The target is a BolA-like protein from Thiotrichales: MTKEQLKDILENSLKNCSADVQSDDNVHFSATIIAEEFNDMPSKVKRQQLVYSKINKYILSGELHAIAMKTIATNEVK

The starting binder is an antibody Fv: VH: QVQLVQSGAEVKKPGASVKVSCKAFGYTFLVAKIHWVRQAPGQGLEWVGWINPFFGTTRYAQKFQGRVTMTRDTSISTAYMELSRLRSDDTAVYYCARLGGNYGIPYSSWGQGTMVTVSS VL: DIQMTQSPSSVSASVGDRVTIACQASQYDPNNLNWYQQRPGKAPQLLIYADDNLESGVPSRFSGSGSGTDFTLTINSLQPEDFATYYCQQKYFGILTFGGGTKLEIK

The predicted pose of the binder on its target:
Amino acid sequence: MTKEQLKDILENSLKNCSADVQSDDNVHFSATIIAEEFNDMPSKVKRQQLVYSKINKYILSGELHAIAMKTIATNEVK
Amino acid sequence: QVQLVQSGAEVKKPGASVKVSCKAFGYTFLVAKIHWVRQAPGQGLEWVGWINPFFGTTRYAQKFQGRVTMTRDTSISTAYMELSRLRSDDTAVYYCARLGGNYGIPYSSWGQGTMVTVSS
Amino acid sequence: DIQMTQSPSSVSASVGDRVTIACQASQYDPNNLNWYQQRPGKAPQLLIYADDNLESGVPSRFSGSGSGTDFTLTINSLQPEDFATYYCQQKYFGILTFGGGTKLEIK
């Protein structure tokens, strides 16, 4: 999996989502994820659980080994 | 209400560059991509690329790769598109647009267009 | 690599007619096909999003449908204000592609 593929998967999985994805090895990723879907989710843990629910099949397939996330709701952007 | 206001018409010679601005009003500039789409006289719409204002990241259509640069100034909610090494077939109206996504609530807001004429 | 084939390139019709415009994408990507209307001298306006959803304020005489890579815009009772050019557009892995356009002219 490439960082551009993961970025597109994330942006297509969440309501009004923008993502920046970084990886040096295409198996360990870090992502900053901004989504409108987080506006009703103040808990960072719940936000990460939602993201994991959308990408779990890629983790199970081994295409994605690890992802570190920073989650931002669109209403938290000034 | 959402509004995108573009800079005025430009007349350029072949080989020059043009930089078009697009100022956003009525929404949080950082949360949506700004797309650039052009239309030559009597022709169809052609996607040039987008910029993500939050991250400053860009994507360009292959045809424009190496000649286009998209930037933004977040302090004034303004996006820019610069096209270099202009030729006569770059003559077109250039639109900036906030185009909605495939998932979620879409929105479509277009600037008024900027005519760029490339002639000797 | 996305290519959009839109047909016909033009169509002549009368007020009250039913008009159908076709668009074929080279890549399957559900819920990523949009339709735009462009009147002469104006910026395009979104008409249909995510294959078959009407944008707010769009009259119900417009409808979108699609299956696989084949998509259709239908106008069920053509009105004078519907004479414009129509574009399909698809997003695929961050790349946008417009169809060639269909000019709808009054007969």
């Amino acid at each position: 999996m490439t960082k551009e593929q993961l970025k597109d998967i994330l942006e297509n999985s969440l309501k009004n989502c923008s993502a920046d994805v970084q990886s040096d090895d295409n198996v360990h990723f870090s992502a900053t994820i901004i989504a409108e879907e987080f506006n009703d989710m103040p808990s960072k843990v719940k936000r990460q659980q939602l993201v994991y629910s959308k990408i779990n099949k890629y983790i199970l397939s081994g295409e994605l080994h690890a992802i570190a996330m920073k989650t931002i709701a669109t209403n938290e952007v000034k | 209400q959402v509004q995108l206001v573009q800079s005025g018409a430009e007349v350029k010679k072949p080989g020059a560059s043009v930089k078009v601005s697009c100022k956003a009003f009525g929404y949080t500039f950082l949360v949506a991509k700004i797309h650039w789409v052009r239309q030559a006289p009597g022709q169809g719409l052609e996607w040039v690329g987008w910029i993500n204002p939050f991250f400053g990241t860009t994507r360009y259509a292959q045809k424009f790769q190496g000649r286009v640069t998209m930037t933004r100034d977040t302090s004034i909610s303004t996006a820019y598109m610069e096209l270099s090494r202009l030729r006569s077939d770059d003559t077109a109206v250039y639109y900036c647009a906030r185009l909605g996504g495939n998932y979620g609530i879409p929105y479509s807001s277009w600037g008024q267009g900027t005519m760029v004429t490339v002639s000797s | 690599d996305i290519q959009m084939t839109q047909s016909p390139s033009s169509v002549s019709a009368s007020v009250g007619d039913r008009v159908t415009i076709a668009c074929q994408a080279s890549q399957y990507d559900p819920n990523n096909l949009n339709w735009y209307q462009q009147r002469p001298g104006k910026a395009p306006q979104l008409l249909i999003y995510a294959d078959d959803n009407l944008e707010s304020g769009v009259p119900s005489r417009f409808s979108g449908s699609g299956s696989g890579t084949d998509f259709t815009l239908t106008i069920n009772s053509l009105q004078p204000e519907d004479f414009a050019t129509y574009y399909c557009q698809q997003k695929y892995f961050g790349i946008l592609t417009f169809g060639g356009g269909t000019k709808l002219e009054i007969k």

H: and L: mark the antibody's heavy and light chains, each numbered sequentially, and unprefixed residues are the target's. All structures and binding effects here are computed, not measured.

The site spans helix, strand and loop. In CDR-H1, H:T28, H:L30 and H:V31 gather around V77. In CDR-H2, H:N52 hydrogen-bonds to S18, H:F54 meets I34 and V77, and H:F55 lies across the strands. Along the helix, H:K33 forms a salt bridge with E11 and L:F93 rests against D8. In CDR-H3, H:N102 hydrogen-bonds to N12, while H:Y103 covers S13, L14 and K15.

## Trial 1

H:T28D with H:N102S sharply reduces predicted binding. The original residues contact V77 and N12, and the variant cannot be placed reliably. Aspartate may sit poorly beside hydrophobic V77, or serine may fall short of N12. The starting design stays.

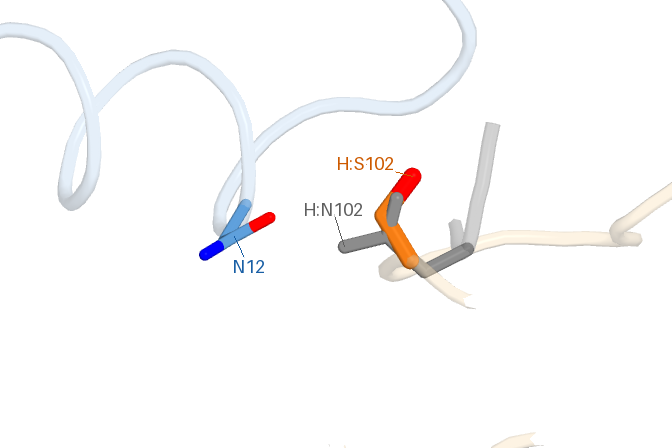
H:N102S is shown near N12, with the old side chain gray, the new one orange and target residues blue. The close-ups each come from a single predicted structure, whose polar contacts are dashed; the text goes by what most predictions agree on, which may be fewer bonds.

## Trial 2

H:F55M with H:R59G is computed to be strongly unfavorable and is dropped. H:F55 spans S18, A19, D20, T32 and I34, whereas H:R59 only grazes E4. The new geometry is uncertain, but flexible methionine may cover the strands less well than a flat ring.

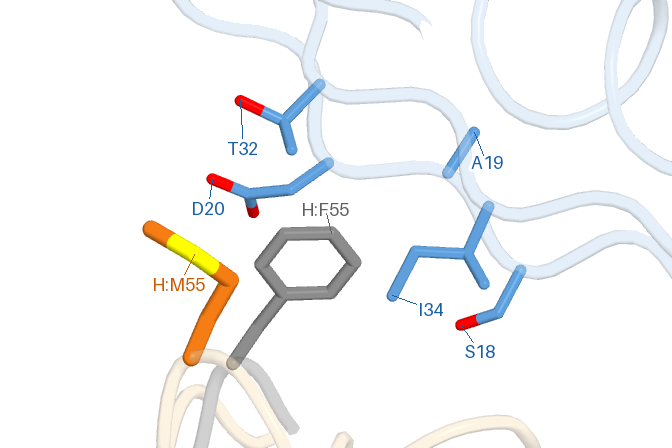
H:F55M is shown against S18, A19, D20, T32 and I34.

## Trial 3

H:N102H with L:F93Y leaves predicted binding about the same, so neither is kept. Histidine loses the hydrogen bond to N12, while tyrosine retains D8 and adds contact with Q5. Either the changes offset each other or that bond contributes little.

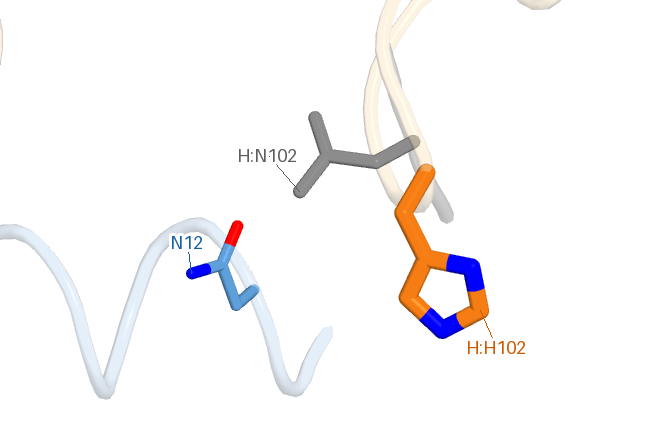
H:N102H is shown beside N12.

## Trial 4

The variant with H:T28Y and L:K91A underperforms badly in silico and is discarded. Beforehand, H:T28 touches V77 and L:K91 brushes N12; afterward, there is no dependable structure. Tyrosine may be too bulky, or losing lysine may remove a useful positive charge near the helix's acidic residues.

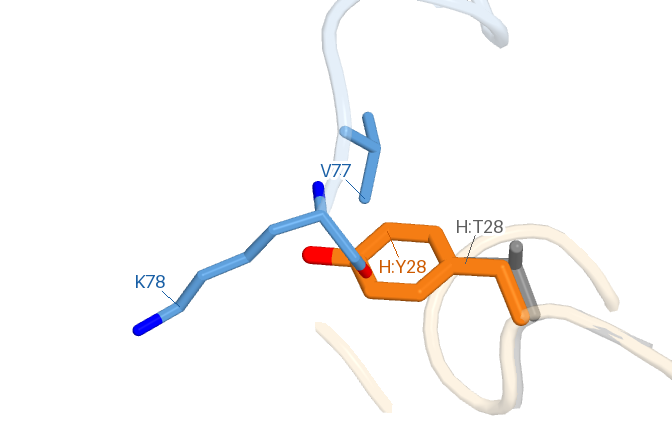
H:T28Y is laid onto the earlier design's pose, beside V77 and K78.

## Trial 5

With H:Y103G and L:F93E, predicted binding is essentially unchanged, and the starting design remains. Glycine gives up close contact with S13, L14 and K15, and glutamate only skims T2, E4 and D8. Elsewhere, H:V31 gains N16 and H:F54 gains I72, while H:T28 and H:V31 lose V77. Both rings seem dispensable, perhaps because the interface readjusts.

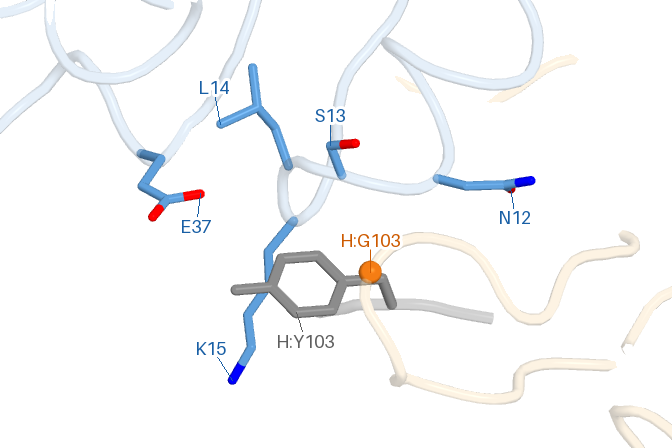
H:Y103G is shown with N12, S13, L14, K15 and E37.

## Trial 6

H:F55L with H:Y103F is predicted to destabilize the complex greatly and is rejected. The new contacts are unclear. H:Y103F removes only a hydroxyl from a side chain that seemed dispensable in trial 5, so suspicion falls on H:F55L. Leucine is hydrophobic but has no flat face to offer the strands.

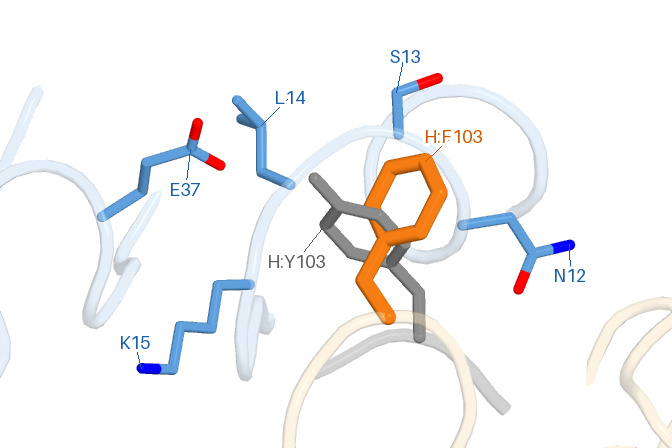
H:Y103F is laid onto the earlier design's pose, with N12, S13, L14, K15 and E37.

## Trial 7

H:F55T with H:I105Q greatly reduces predicted binding and is not kept. H:I105 originally makes only glancing contact with N16, and the variant finds no convincing placement. Three different pairs that remove the H:F55 ring have now fared poorly, which suggests that it matters, although none isolates it.

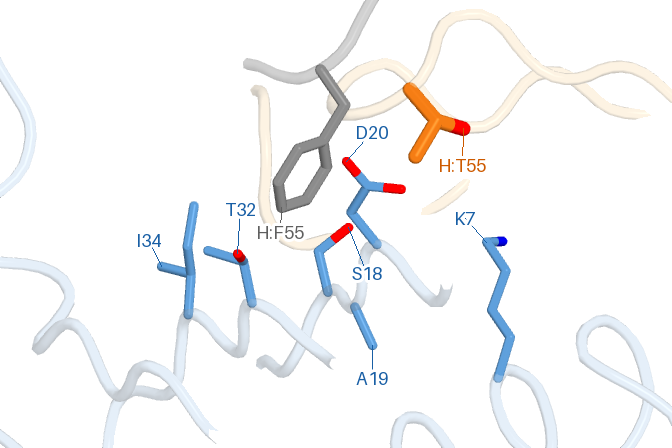
H:F55T is shown with K7, S18, A19, D20, T32 and I34.

## Trial 8

H:G104N with L:F93L improves predicted binding, giving the best design so far. Asparagine settles against K15, which glycine hardly reached, and leucine contacts Q5 as well as D8. Meanwhile, H:Y103 loses S13 and L14, and L:D29 approaches the similarly charged D8. The new packing plausibly outweighs these costs, though neither edit can take sole credit.

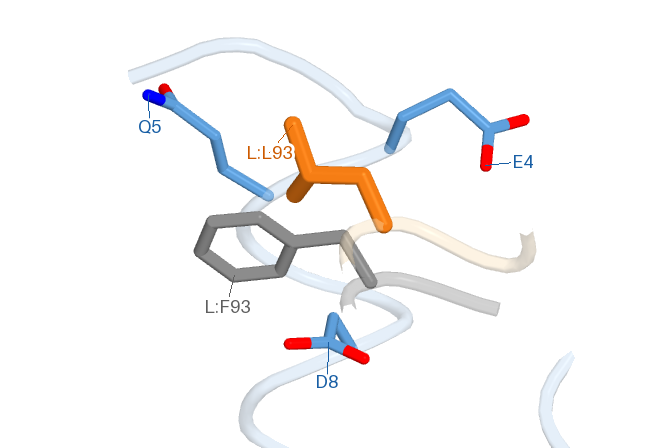
L:F93L is shown with E4, Q5 and D8.

## Trial 9

H:R59Y with L:N32D is computed to be far less favorable than the best design so far and is dropped. The original residues only brush E4 and N12, and the variant's placement is unresolved, so contacts explain little. Both edits make the binder more negative, which may suit the helix bearing E4, D8 and E11 poorly.

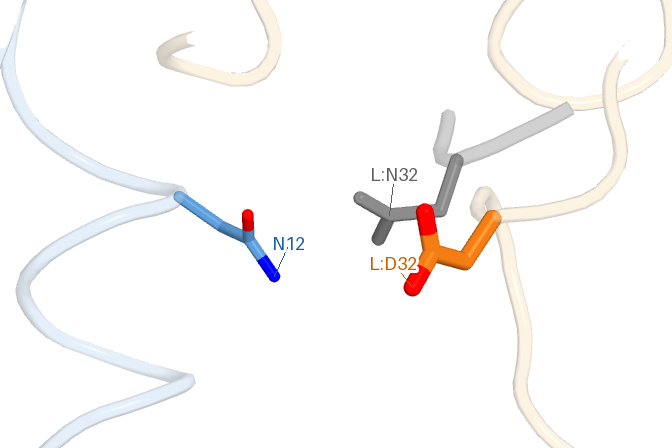
L:N32D is shown near N12.

## Trial 10

With H:L30T and H:N102D, predicted binding falls steeply, and the pair is set aside. In the best design so far, H:L30 leans on V77 and H:N102 hydrogen-bonds to the backbone of E11. No trustworthy structure emerges, but threonine offers less hydrophobic surface, and aspartate cannot donate a side-chain hydrogen bond and may repel E11.

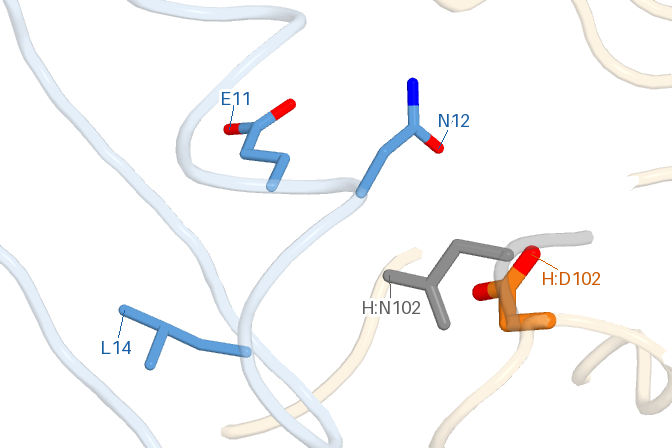
H:N102D is shown with E11, N12 and L14.

## Trial 11

H:V31Y with H:N102Q underperforms by a wide margin in silico and is discarded. H:V31 normally fits against T74 and V77, where tyrosine may be too large. Glutamine's extra methylene could also misalign the hydrogen bond to E11. Without a reliable model of the variant, both remain guesses.

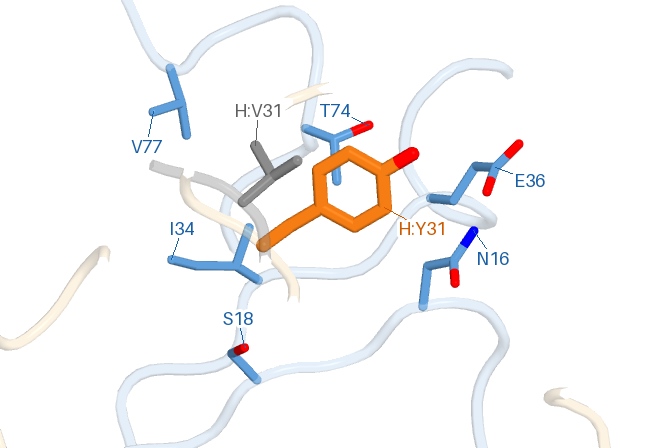
H:V31Y is shown with N16, S18, I34, E36, T74 and V77.

## Trial 12

H:K33N with H:N104Y is computed to be roughly neutral and is not carried forward. Losing lysine removes the salt bridge to E11, but also a likely repulsion from K7. Tyrosine spreads over S13, L14 and K15, while H:F54 gains I72 and H:T28 loses V77. These gains and losses may cancel.

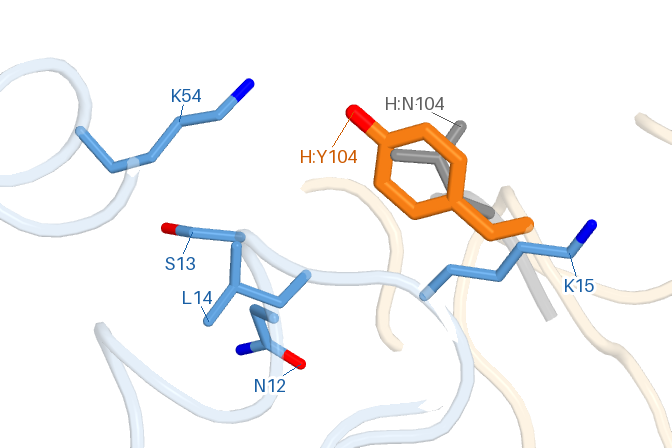
H:N104Y is shown with N12, S13, L14, K15 and K54.

## Trial 13

H:Y103G with H:I105T is predicted to stabilize the complex, and both edits join the best design so far. By now H:Y103 only grazes N12, so little is lost when glycine makes no lasting contact. Threonine keeps isoleucine's contact with N16 but releases K15, and H:N104 gains a hydrogen bond to the backbone of N12.

Glycine's flexibility may help the loop position that asparagine. This would fit trial 5, where H:N104 was absent and the pair containing H:Y103G brought no gain, but the smaller, more polar threonine could also be responsible.

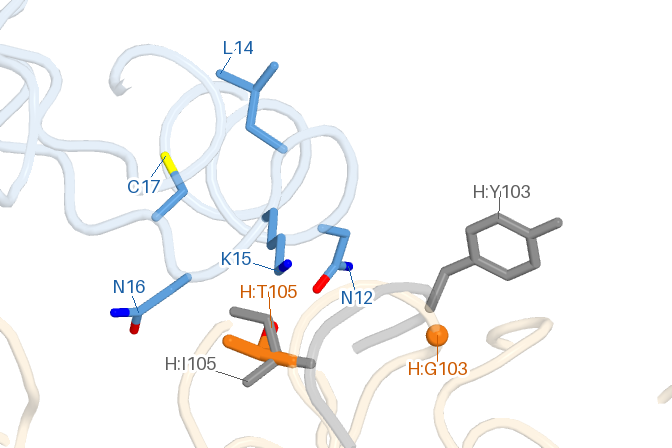
H:I105T and H:Y103G are shown with N12, L14, K15, N16 and C17.

## Trial 14

H:A32F with L:N32Y reduces predicted binding and is rejected. Phenylalanine presses against N16, which alanine hardly reached, while tyrosine loses a faint contact with N12. H:N102 and H:T105 gain packing on N12 and K15 respectively, and L:D29 moves away from D8, but H:N104 loses L14. Much of this looks helpful, so the contacts do not readily explain the result.

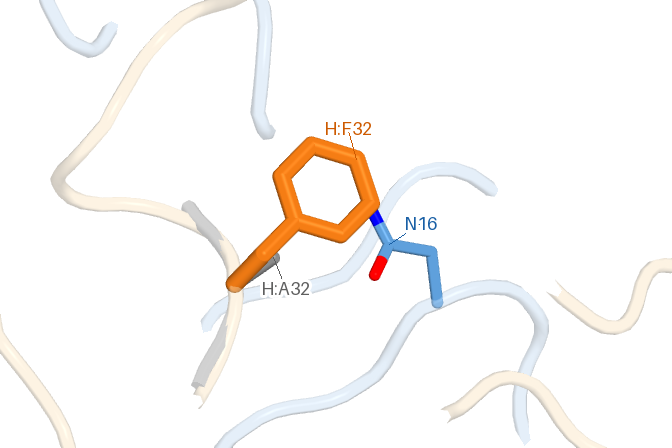
H:A32F is shown beside N16.

## Trial 15

H:R59E with L:L93T is computed to be unfavorable and is not kept. Glutamate loses arginine's light contact with E4, and threonine merely skims D8 where leucine lay against Q5 and D8. Reversing the charge near E4 may be costly. Lost packing may contribute too, although a similar loss at L:93 was tolerated in trial 5.

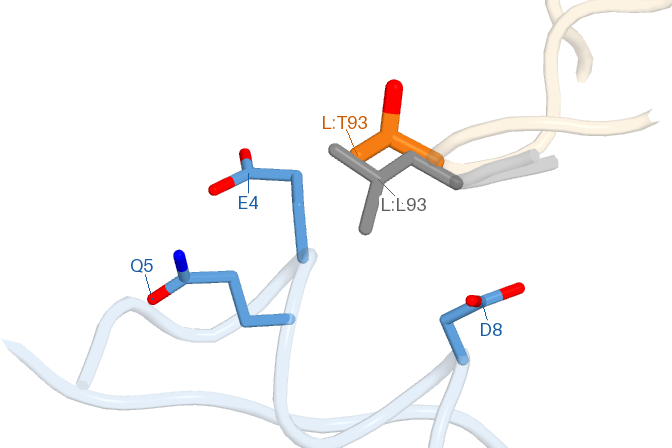
L:L93T is shown with E4, Q5 and D8.

## The final design

The best design overall comes from trial 13: VH: QVQLVQSGAEVKKPGASVKVSCKAFGYTFLVAKIHWVRQAPGQGLEWVGWINPFFGTTRYAQKFQGRVTMTRDTSISTAYMELSRLRSDDTAVYYCARLGGNGNTPYSSWGQGTMVTVSS VL: DIQMTQSPSSVSASVGDRVTIACQASQYDPNNLNWYQQRPGKAPQLLIYADDNLESGVPSRFSGSGSGTDFTLTINSLQPEDFATYYCQQKYLGILTFGGGTKLEIK

It carries H:Y103G, H:G104N, H:I105T and L:F93L. It far outperforms the starting design in silico, and its interface is predicted with moderate confidence.

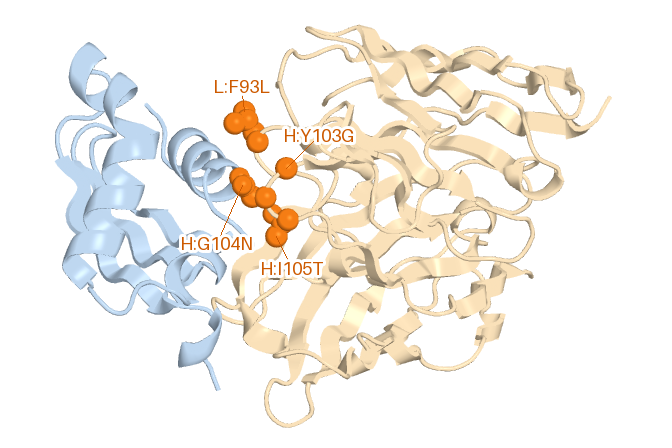
The final complex is shown with the target pale blue, the binder pale orange and the side chains that differ from the start as orange spheres.

Because every edit came with a partner, the preferences of individual positions are inferences. The predictions most consistently favor phenylalanine at H:55, covering the strands alongside H:F54 and the hydrogen bond from H:N52. Around T74 and V77, they favor retaining the modestly sized, uncharged H:T28, H:L30 and H:V31.

Along N12 to N16, they favor a compact, polar CDR-H3: glycine at H:103, asparagine at H:104 to reach the backbone, and threonine at H:105, which joins H:Y107 against N16. Leucine at L:93 suits Q5 and D8, although this position tolerates some variety. The H:K33 salt bridge persists but may be replaceable.

The predictions argue against removing the H:F55 ring, replacing H:R59, putting bulky aromatics at H:28, H:31 or H:32, and, in most pairings, adding negative charge near the acidic helix.